Side-chain replacements in a minibinder against an Enorma STAS domain

The target was a STAS domain-containing protein from Enorma: MEEAGLDVRVVDGAPTARIALSGRLDTVSAPAFQEQALSLVADATTFVLDCSELSYLSSAGLRTLLLIHKRLMAKGARLALDGVVSSVRDVLDLTGFSGIFDVLG

The starting design was a minibinder of 74 residues: SDEVWSADEIAEGLKNPELRKLLKKALKAKTEKEKKEAREEAKEFLKKFLGKSYSDEDIEFLVQLLIAELKEMQ

Predicted structure:
């Protein structure tokens, strides 16, 4: 198994899901993260990613976040990002995803 | 599955030189207004090829993902 540079910790499960991310959300780490996150979406009424230790977000990571967001939208919810650091915030602003996701703070 | 545009679809879109030119405007934009206008331009371009089968929202998501991918290629 390829070791990913992302630690994924479920802080709270559904219905008020909160997942803490530490490290890099990129091509290598995105598949495992996606699987874990989607396992919680079906029962979630709120879904928050704690990004305070997320240092890097690639296009593959963004695609994963968009997938999660679209699944939440189908049930009237939104993906929320908490504690986003400046380097990741810049990516969200550049791409326009800061207007799509609920960026807290 | 493919609810959000596959990596292959994104890579294929970036082969179009006119689309790349429009996306580069978004990468170089300095204000939020300029970024939004550039994304809208790219969205209008893509609508010519994708037709009515895709919602405006899905085409906008494609533009946003294309910008992210193009930035990484830089």
């Amino acid at each position: 198994m390829e070791e990913a540079g992302l630690d994924v910790r479920v802080v709270d499960g559904a219905p008020t899901a909160r997942i803490a991310l530490s490290g890099r959300l990129d091509t290598v780490s995105a598949p495992a993260f996606q699987e874990q996150a989607l396992s919680l979406v079906a029962d979630a009424t709120t879904f928050v990613l704690d990004c305070s230790e997320l240092s890097y977000l690639s296009s593959a990571g963004l695609r994963t976040l968009l997938l999660i967001h679209k699944r939440l939208m189908a049930k009237g919810a939104r993906l929320a990002l908490d504690g986003v650091v400046s380097s990741v915030r810049d990516v969200l602003d550049l791409t326009g995803f800061s207007g799509i996701f609920d960026v807290l703070g | 599955s493919d609810e959000v545009w596959s990596a292959d679809e994104i890579a294929e879109g970036l082969k179009n030189p006119e689309l790349r030119k429009l996306l580069k405007k978004a990468l170089k934009a300095k204000t939020e207004k300029e970024k939004k206008e550039a994304r809208e331009e790219a969205k209008e371009f893509l609508k010519k090829f994708l037709g009515k089968s895709y919602s405006d929202e899905d085409i906008e998501f494609l533009v946003q993902l294309l910008i992210a991918e193009l930035k990484e290629m830089q």

The site was mostly helical. The target offered a hydrophobic surface of Leu62, Leu66, Leu67, Phe97 and Ile100, along with polar Ser58 and Ser59, basic Arg63, Lys70 and Arg71, and a stretch from Asp93 to Gly96. The binder met it mainly with its fourth helix, helped by its N-terminal loop and Leu27 of its second helix.

All structures here were predicted, and the binding outcomes were computed from them rather than measured. Each candidate was made from the best design so far, the baseline, and compared with it.

Changing leucine 65 to tryptophan and alanine 68 to proline greatly reduced predicted binding. From the fourth helix, Leu65 had rested against target Leu62, Arg63, Leu66 and Phe97, and Ala68 against target Ser59. The candidate could not be placed reliably. The indole may have been too large, or proline may have disrupted the helix, but the two effects were not separated.

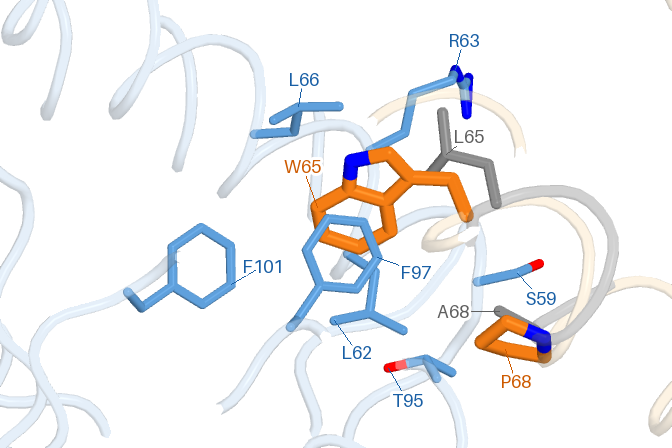
Leucine 65 to tryptophan and alanine 68 to proline, laid onto the earlier pose, with old side chains gray, new ones orange and target residues, including Ser59, Leu62 and Phe97, blue. Each close-up shows one of several predicted models, with close polar atoms joined by dashes; the description keeps to bonds found in a majority of the models.

Arginine 39 to tyrosine, in the third helix, was predicted to weaken binding severely. The arginine had only grazed target Asp93 through Gly96, yet with tyrosine no convincing complex formed. A flexible, positive side chain probably suited that stretch's carboxylate and backbone carbonyls better than a rigid ring.

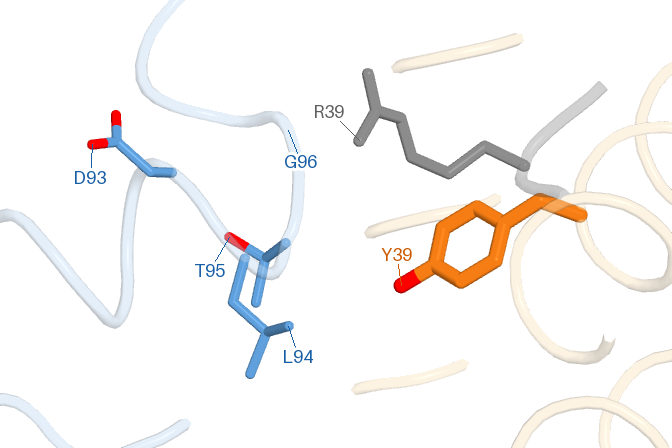
Arginine 39 to tyrosine, beside target Asp93, Leu94, Thr95 and Gly96.

With glutamine 64 to glutamate, predicted binding fell sharply. This fourth-helix glutamine had hydrogen-bonded to the backbone of target Thr95 and Gly96 and lain against Thr95 and Phe97. The replacement left the binding mode uncertain, plausibly because it removed a hydrogen-bond donor and put a charge beside a hydrophobic surface.

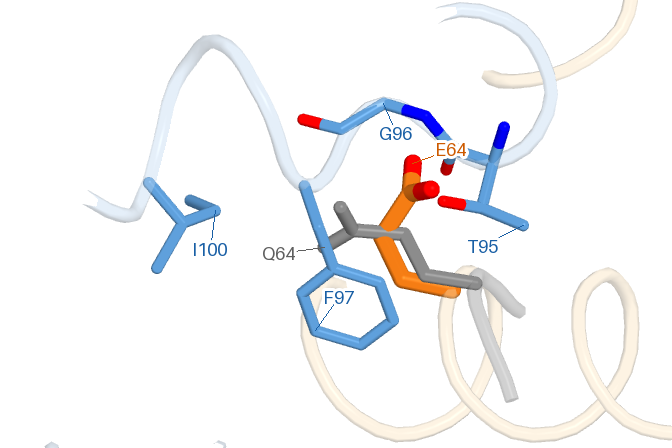
Glutamine 64 to glutamate, laid onto the earlier pose, with target Thr95, Gly96, Phe97 and Ile100.

Aspartate 2 to asparagine improved predicted binding, and this candidate became the baseline. Neither residue kept a steady hold on the target from the N-terminal loop, but binder Ile10 now leaned on target Arg63. Removing the charge may have let the loop and first helix settle differently, so any benefit was probably indirect.

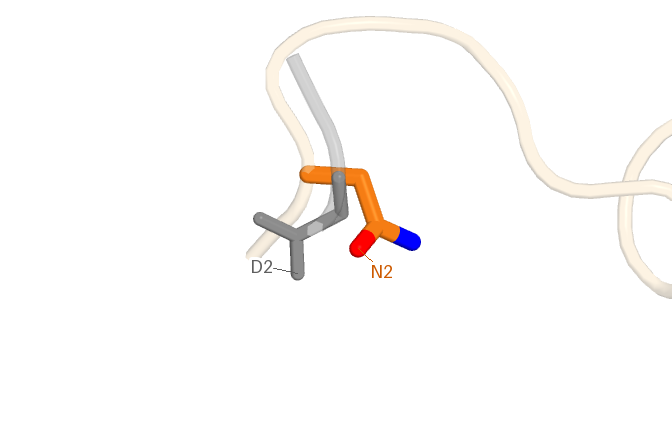
Aspartate 2 to asparagine, with no target residue near enough to draw.

In the same loop, tryptophan 5 to isoleucine was predicted to diminish binding greatly. Both side chains merely brushed target Arg63. Elsewhere, however, binder Glu3 lost a salt bridge to target Arg71, binder Val4 left target Leu66, and binder Ile10 left target Arg63. The large ring may have braced this end of the binder.

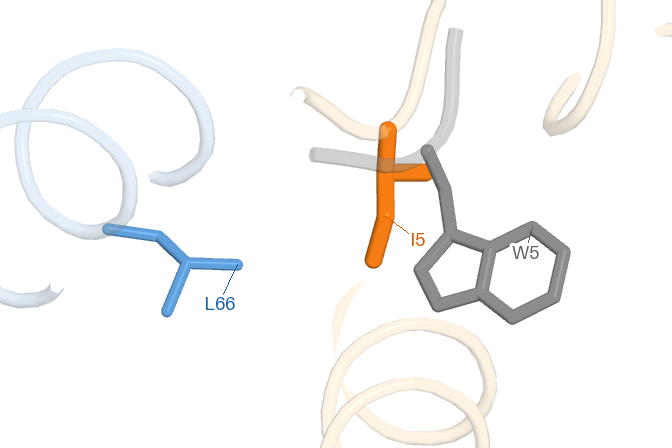
Tryptophan 5 to isoleucine, shown with target Leu66.

Isoleucine 67 to valine, in the fourth helix, left predicted binding essentially unchanged and was not kept. Isoleucine had touched target Thr95, whereas valine touched Leu94 as well, and binder Arg39 gained a hydrogen bond to the target's Leu94 backbone. Either branched hydrophobic residue seemed adequate.

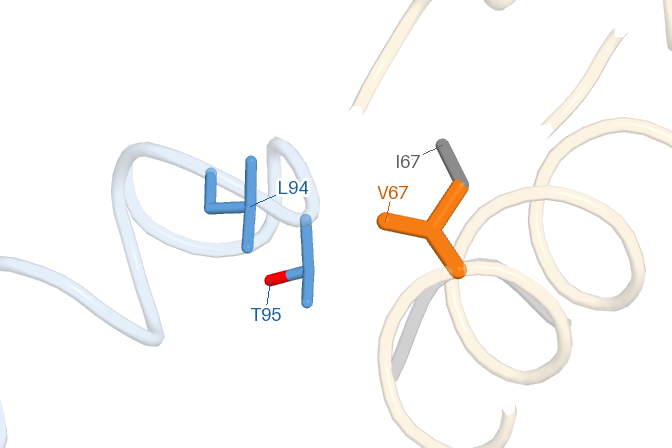
Isoleucine 67 to valine, next to target Leu94 and Thr95.

Changing leucine 27 to tyrosine reduced predicted binding. Both residues reached from the second helix to target Leu94, so the contacts did not explain the loss. The larger, more polar ring may have fitted less comfortably against an aliphatic partner.

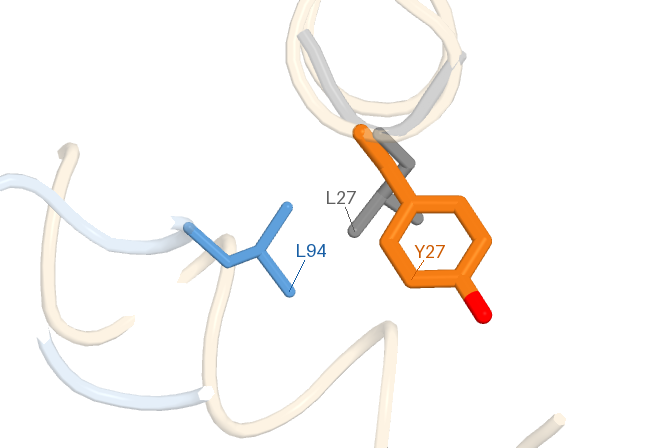
Leucine 27 to tyrosine, with target Leu94.

A candidate combining glutamate 3 to isoleucine with arginine 39 to serine was predicted to bind far more weakly. Binder Glu3 had lain against target Leu67 and Arg71, with a salt bridge to Arg71 and a backbone hydrogen bond to Lys70, while binder Arg39 had skimmed target Asp93 through Gly96. No dependable arrangement remained, and the loss of either charged side chain could have been responsible.

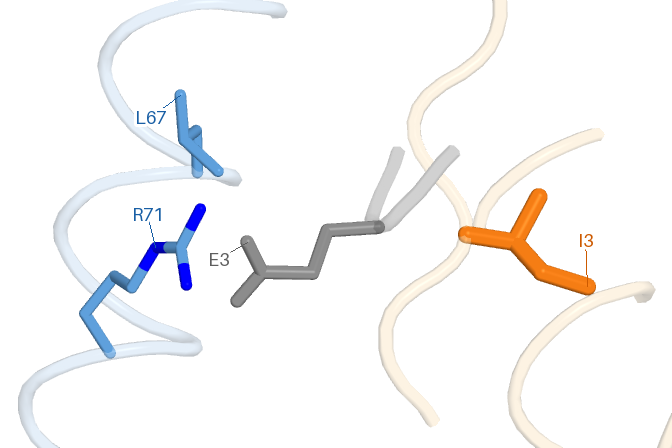
Glutamate 3 to isoleucine, beside target Leu67 and Arg71.

Lysine 35 to methionine together with glutamate 72 to valine reduced predicted binding steeply. Lys35, in the third helix, had made only glancing contact with target Asp93 and Leu94. Glu72, near the end of the fourth, had touched target Ser58 and hydrogen-bonded to Tyr56 and Ser59, including the latter's backbone. The candidate had no well-defined position. Valine cannot make those bonds, which makes it the likelier cause, though it was not tested alone.

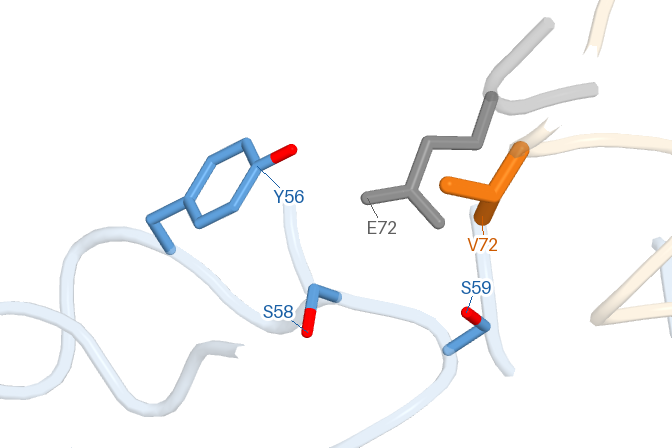
Glutamate 72 to valine, with target Tyr56, Ser58 and Ser59.

Glutamate 60 to methionine was predicted to strengthen binding, and it joined Asn2 in the baseline. This fourth-helix position had no lasting target contact before or after. Binder Arg39 gained a hydrogen bond to the backbone of target Leu94, while binder Leu65 lost touch with target Leu66. Methionine may have altered packing within the binder, but the contacts gave no direct explanation.

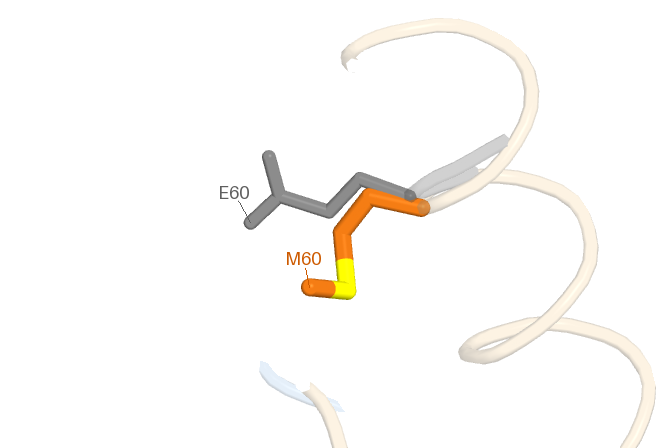
Glutamate 60 to methionine, with no target residue within drawing range.

After lysine 71 to alanine, predicted binding stayed about the same, and the lysine was retained. Shortening this fourth-helix side chain gave up most of its contact with target Leu94, and binder Arg39 lost its bond to that residue's backbone. In possible compensation, binder Leu65 regained target Leu66, and binder Glu32 no longer sat near the like charge of target Asp93.

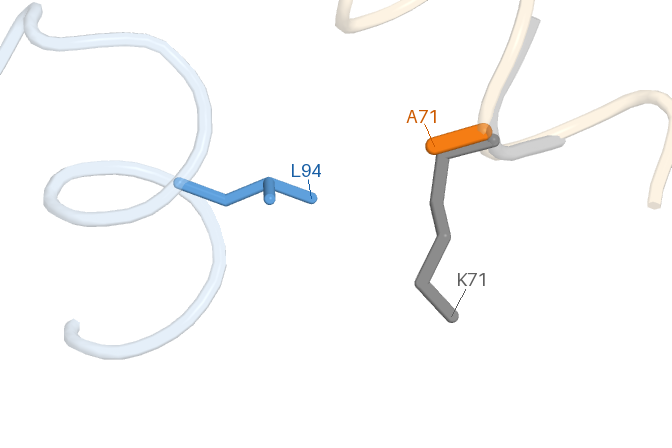
Lysine 71 to alanine, near target Leu94.

Pairing glutamate 57 to aspartate with glutamate 72 to lysine was predicted to weaken binding drastically. Both lay in the fourth helix, but only Glu72 had engaged the target steadily, at Ser58 and Ser59. The new complex could not be modelled with confidence. Lysine cannot accept a hydrogen bond from a serine hydroxyl or backbone amide, a likely problem, although aspartate's lower helix propensity may also have mattered.

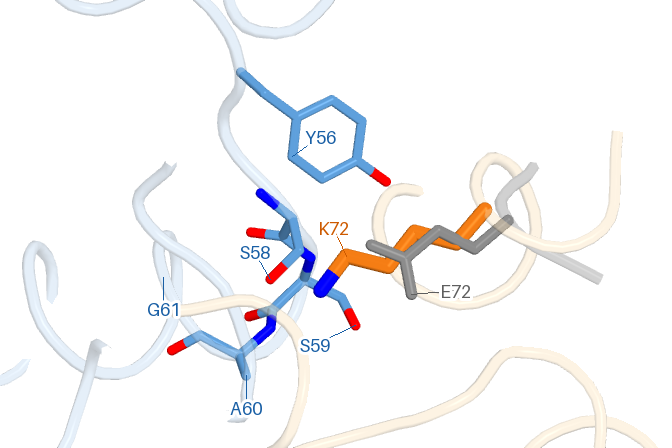
Glutamate 72 to lysine, laid onto the earlier pose, with target residues including Tyr56, Ser58 and Ser59.

Alanine 26 to valine with glutamine 64 to methionine was predicted to boost binding, and both were carried forward. Position 26, in the second helix, remained at the fringe of target Leu94. Met64 gave up glutamine's hydrogen bonds but spread across target Thr95, Gly96, Phe97 and Ile100. Binder Arg39 added bonds to the backbone of target Asp93 and Thr95, and binder Glu32 was no longer close to Asp93. Methionine's fit to the hydrophobic surface seemed the likelier source of the gain, but neither replacement was isolated.

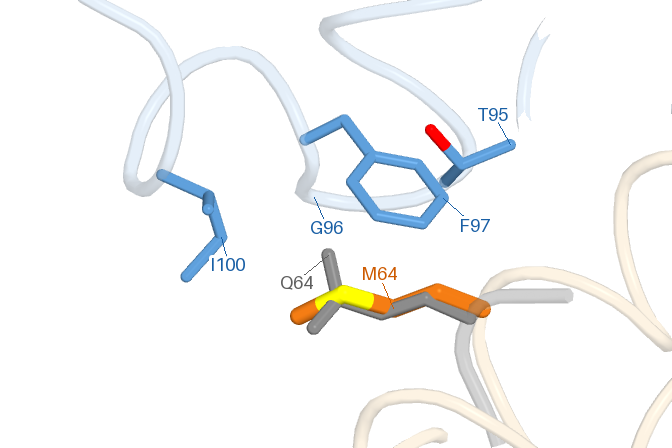
Glutamine 64 to methionine, among target Thr95, Gly96, Phe97 and Ile100.

Alanine 7 to proline made no appreciable difference to predicted binding, so the baseline stood. Proline lay more fully against target Arg63 than alanine had. Its place at the start of the first helix, where proline is often accommodated, may explain why it was tolerated.

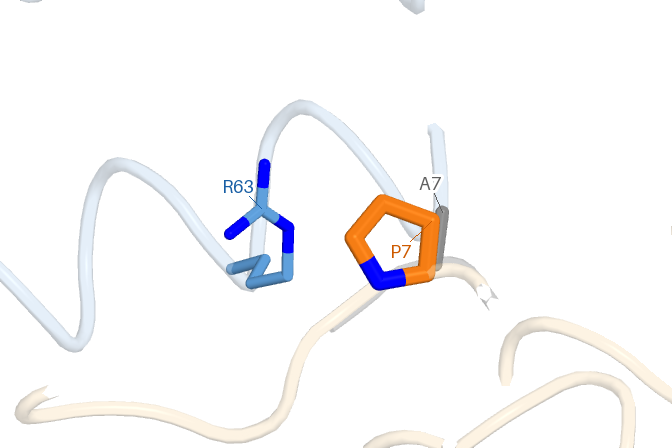
Alanine 7 to proline, beside target Arg63.

With leucine 70 to phenylalanine, predicted binding was about level, and leucine stayed. Neither side chain engaged the target consistently from this part of the fourth helix, which presumably left room for the ring. Binder Glu72 lost its packing against target Ser59 at no evident cost.

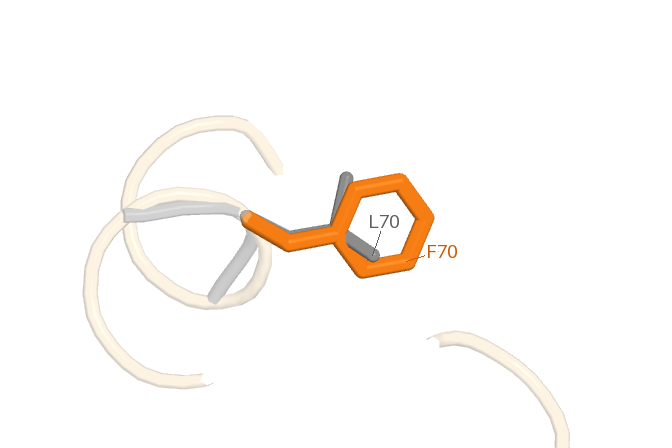
Leucine 70 to phenylalanine, with no target residue close enough to show.

Lysine 35 to glutamate was predicted to diminish binding. Both residues only grazed target Leu94, but binder Arg39 lost its bond to the target's Asp93 backbone and its packing against Thr95, and binder Ile67 parted from target Leu94. The new negative charge may have been repelled by Asp93 or drawn Arg39, a helical turn away, off the target.

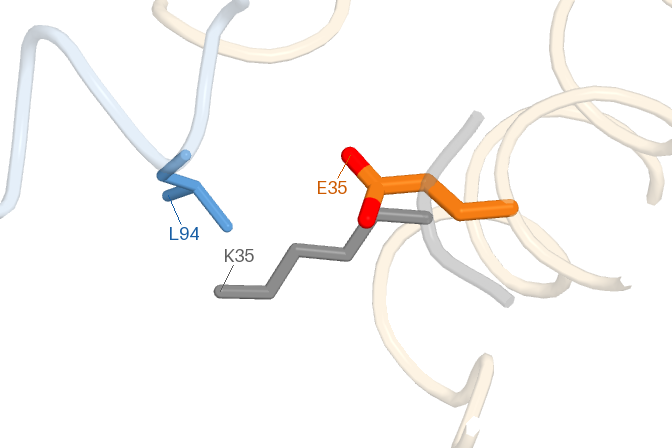
Lysine 35 to glutamate, shown with target Leu94.

Changing valine 26 to isoleucine and alanine 68 to valine greatly reduced predicted binding. Position 26 still hardly reached target Leu94. Val68 touched target Leu62 in addition to alanine's partner Ser59, while binder Arg39 lost its bond to the target's Asp93 backbone. A branched residue at 68 may have wedged the fourth helix outward, though a contribution from Ile26 could not be excluded.

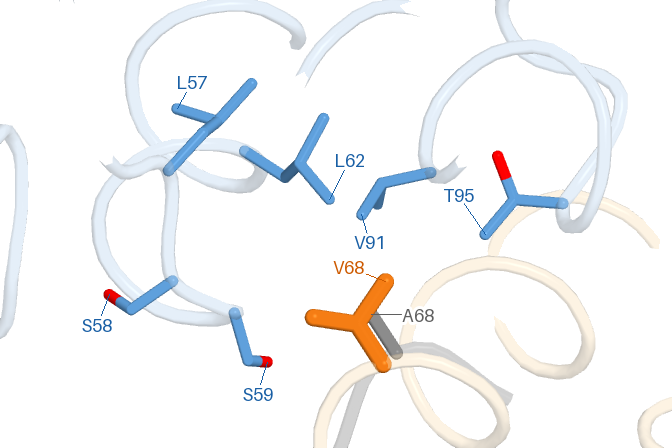
Alanine 68 to valine, with target residues including Ser59, Leu62, Val91 and Thr95.

Serine 6 to threonine left predicted binding much as it was and was not adopted. Both small hydroxyl residues made only marginal contact with target Arg63 from the N-terminal loop, and the extra methyl group apparently added little.

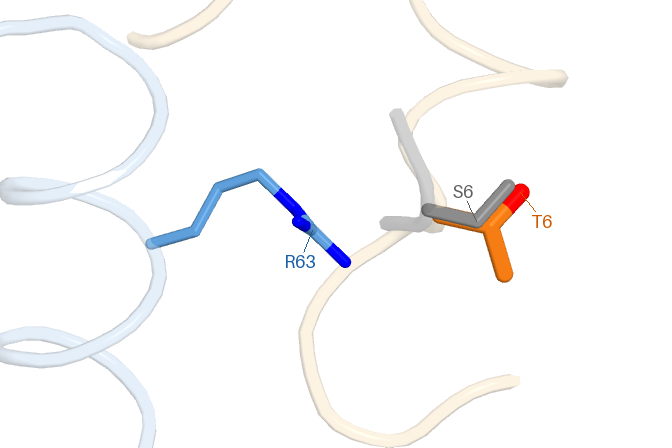
Serine 6 to threonine, near target Arg63.

The best design overall carried aspartate 2 to asparagine, alanine 26 to valine, glutamate 60 to methionine and glutamine 64 to methionine. Its predicted binding was greatly improved over the start, and its interface was modelled with confidence.

Its sequence was: SNEVWSADEIAEGLKNPELRKLLKKVLKAKTEKEKKEAREEAKEFLKKFLGKSYSDEDIMFLVMLLIAELKEMQ

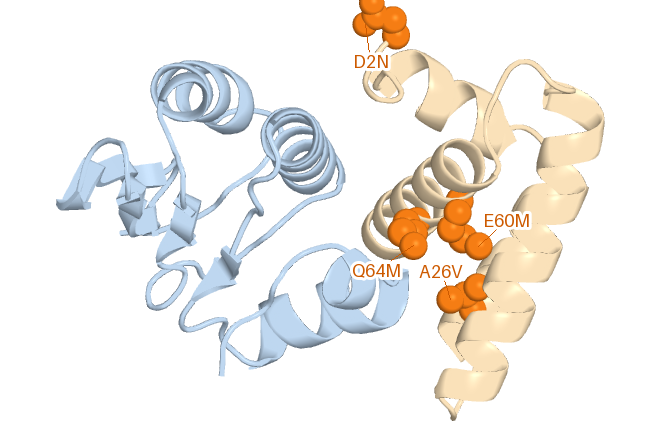
The whole final complex, with the target pale blue, the binder pale orange and side chains that differ from the start as orange spheres.

Against this target, the predictions favored a helix with a hydrophobic center. Binder Phe61, Met64 and Leu65 covered target Leu62, Leu66, Phe97 and Ile100, while aliphatic residues at binder positions 27 and 67 met the Leu94 and Thr95 edge. A small residue appeared preferable at 68, although that evidence, like the support for Met64, came from paired replacements.

Around this center, the favored design placed polar partners: binder Glu69 and Glu72 at target Ser59, binder Asp58 and Glu3 at target Lys70 and Arg71, and binder Arg39 along the target backbone from Asp93 to Thr95. The predictions also preferred Asn2, Trp5, Lys35 and Met60 in the binder, despite their limited or absent direct contact, and tolerated the alternatives tried at 6, 7, 67, 70 and 71. They argued against a negative charge at 35 or 64, tyrosine at 27 or 39 and isoleucine at 5, and, less certainly, against extra bulk at 65 or 68 or giving up the carboxylate at 3 or 72.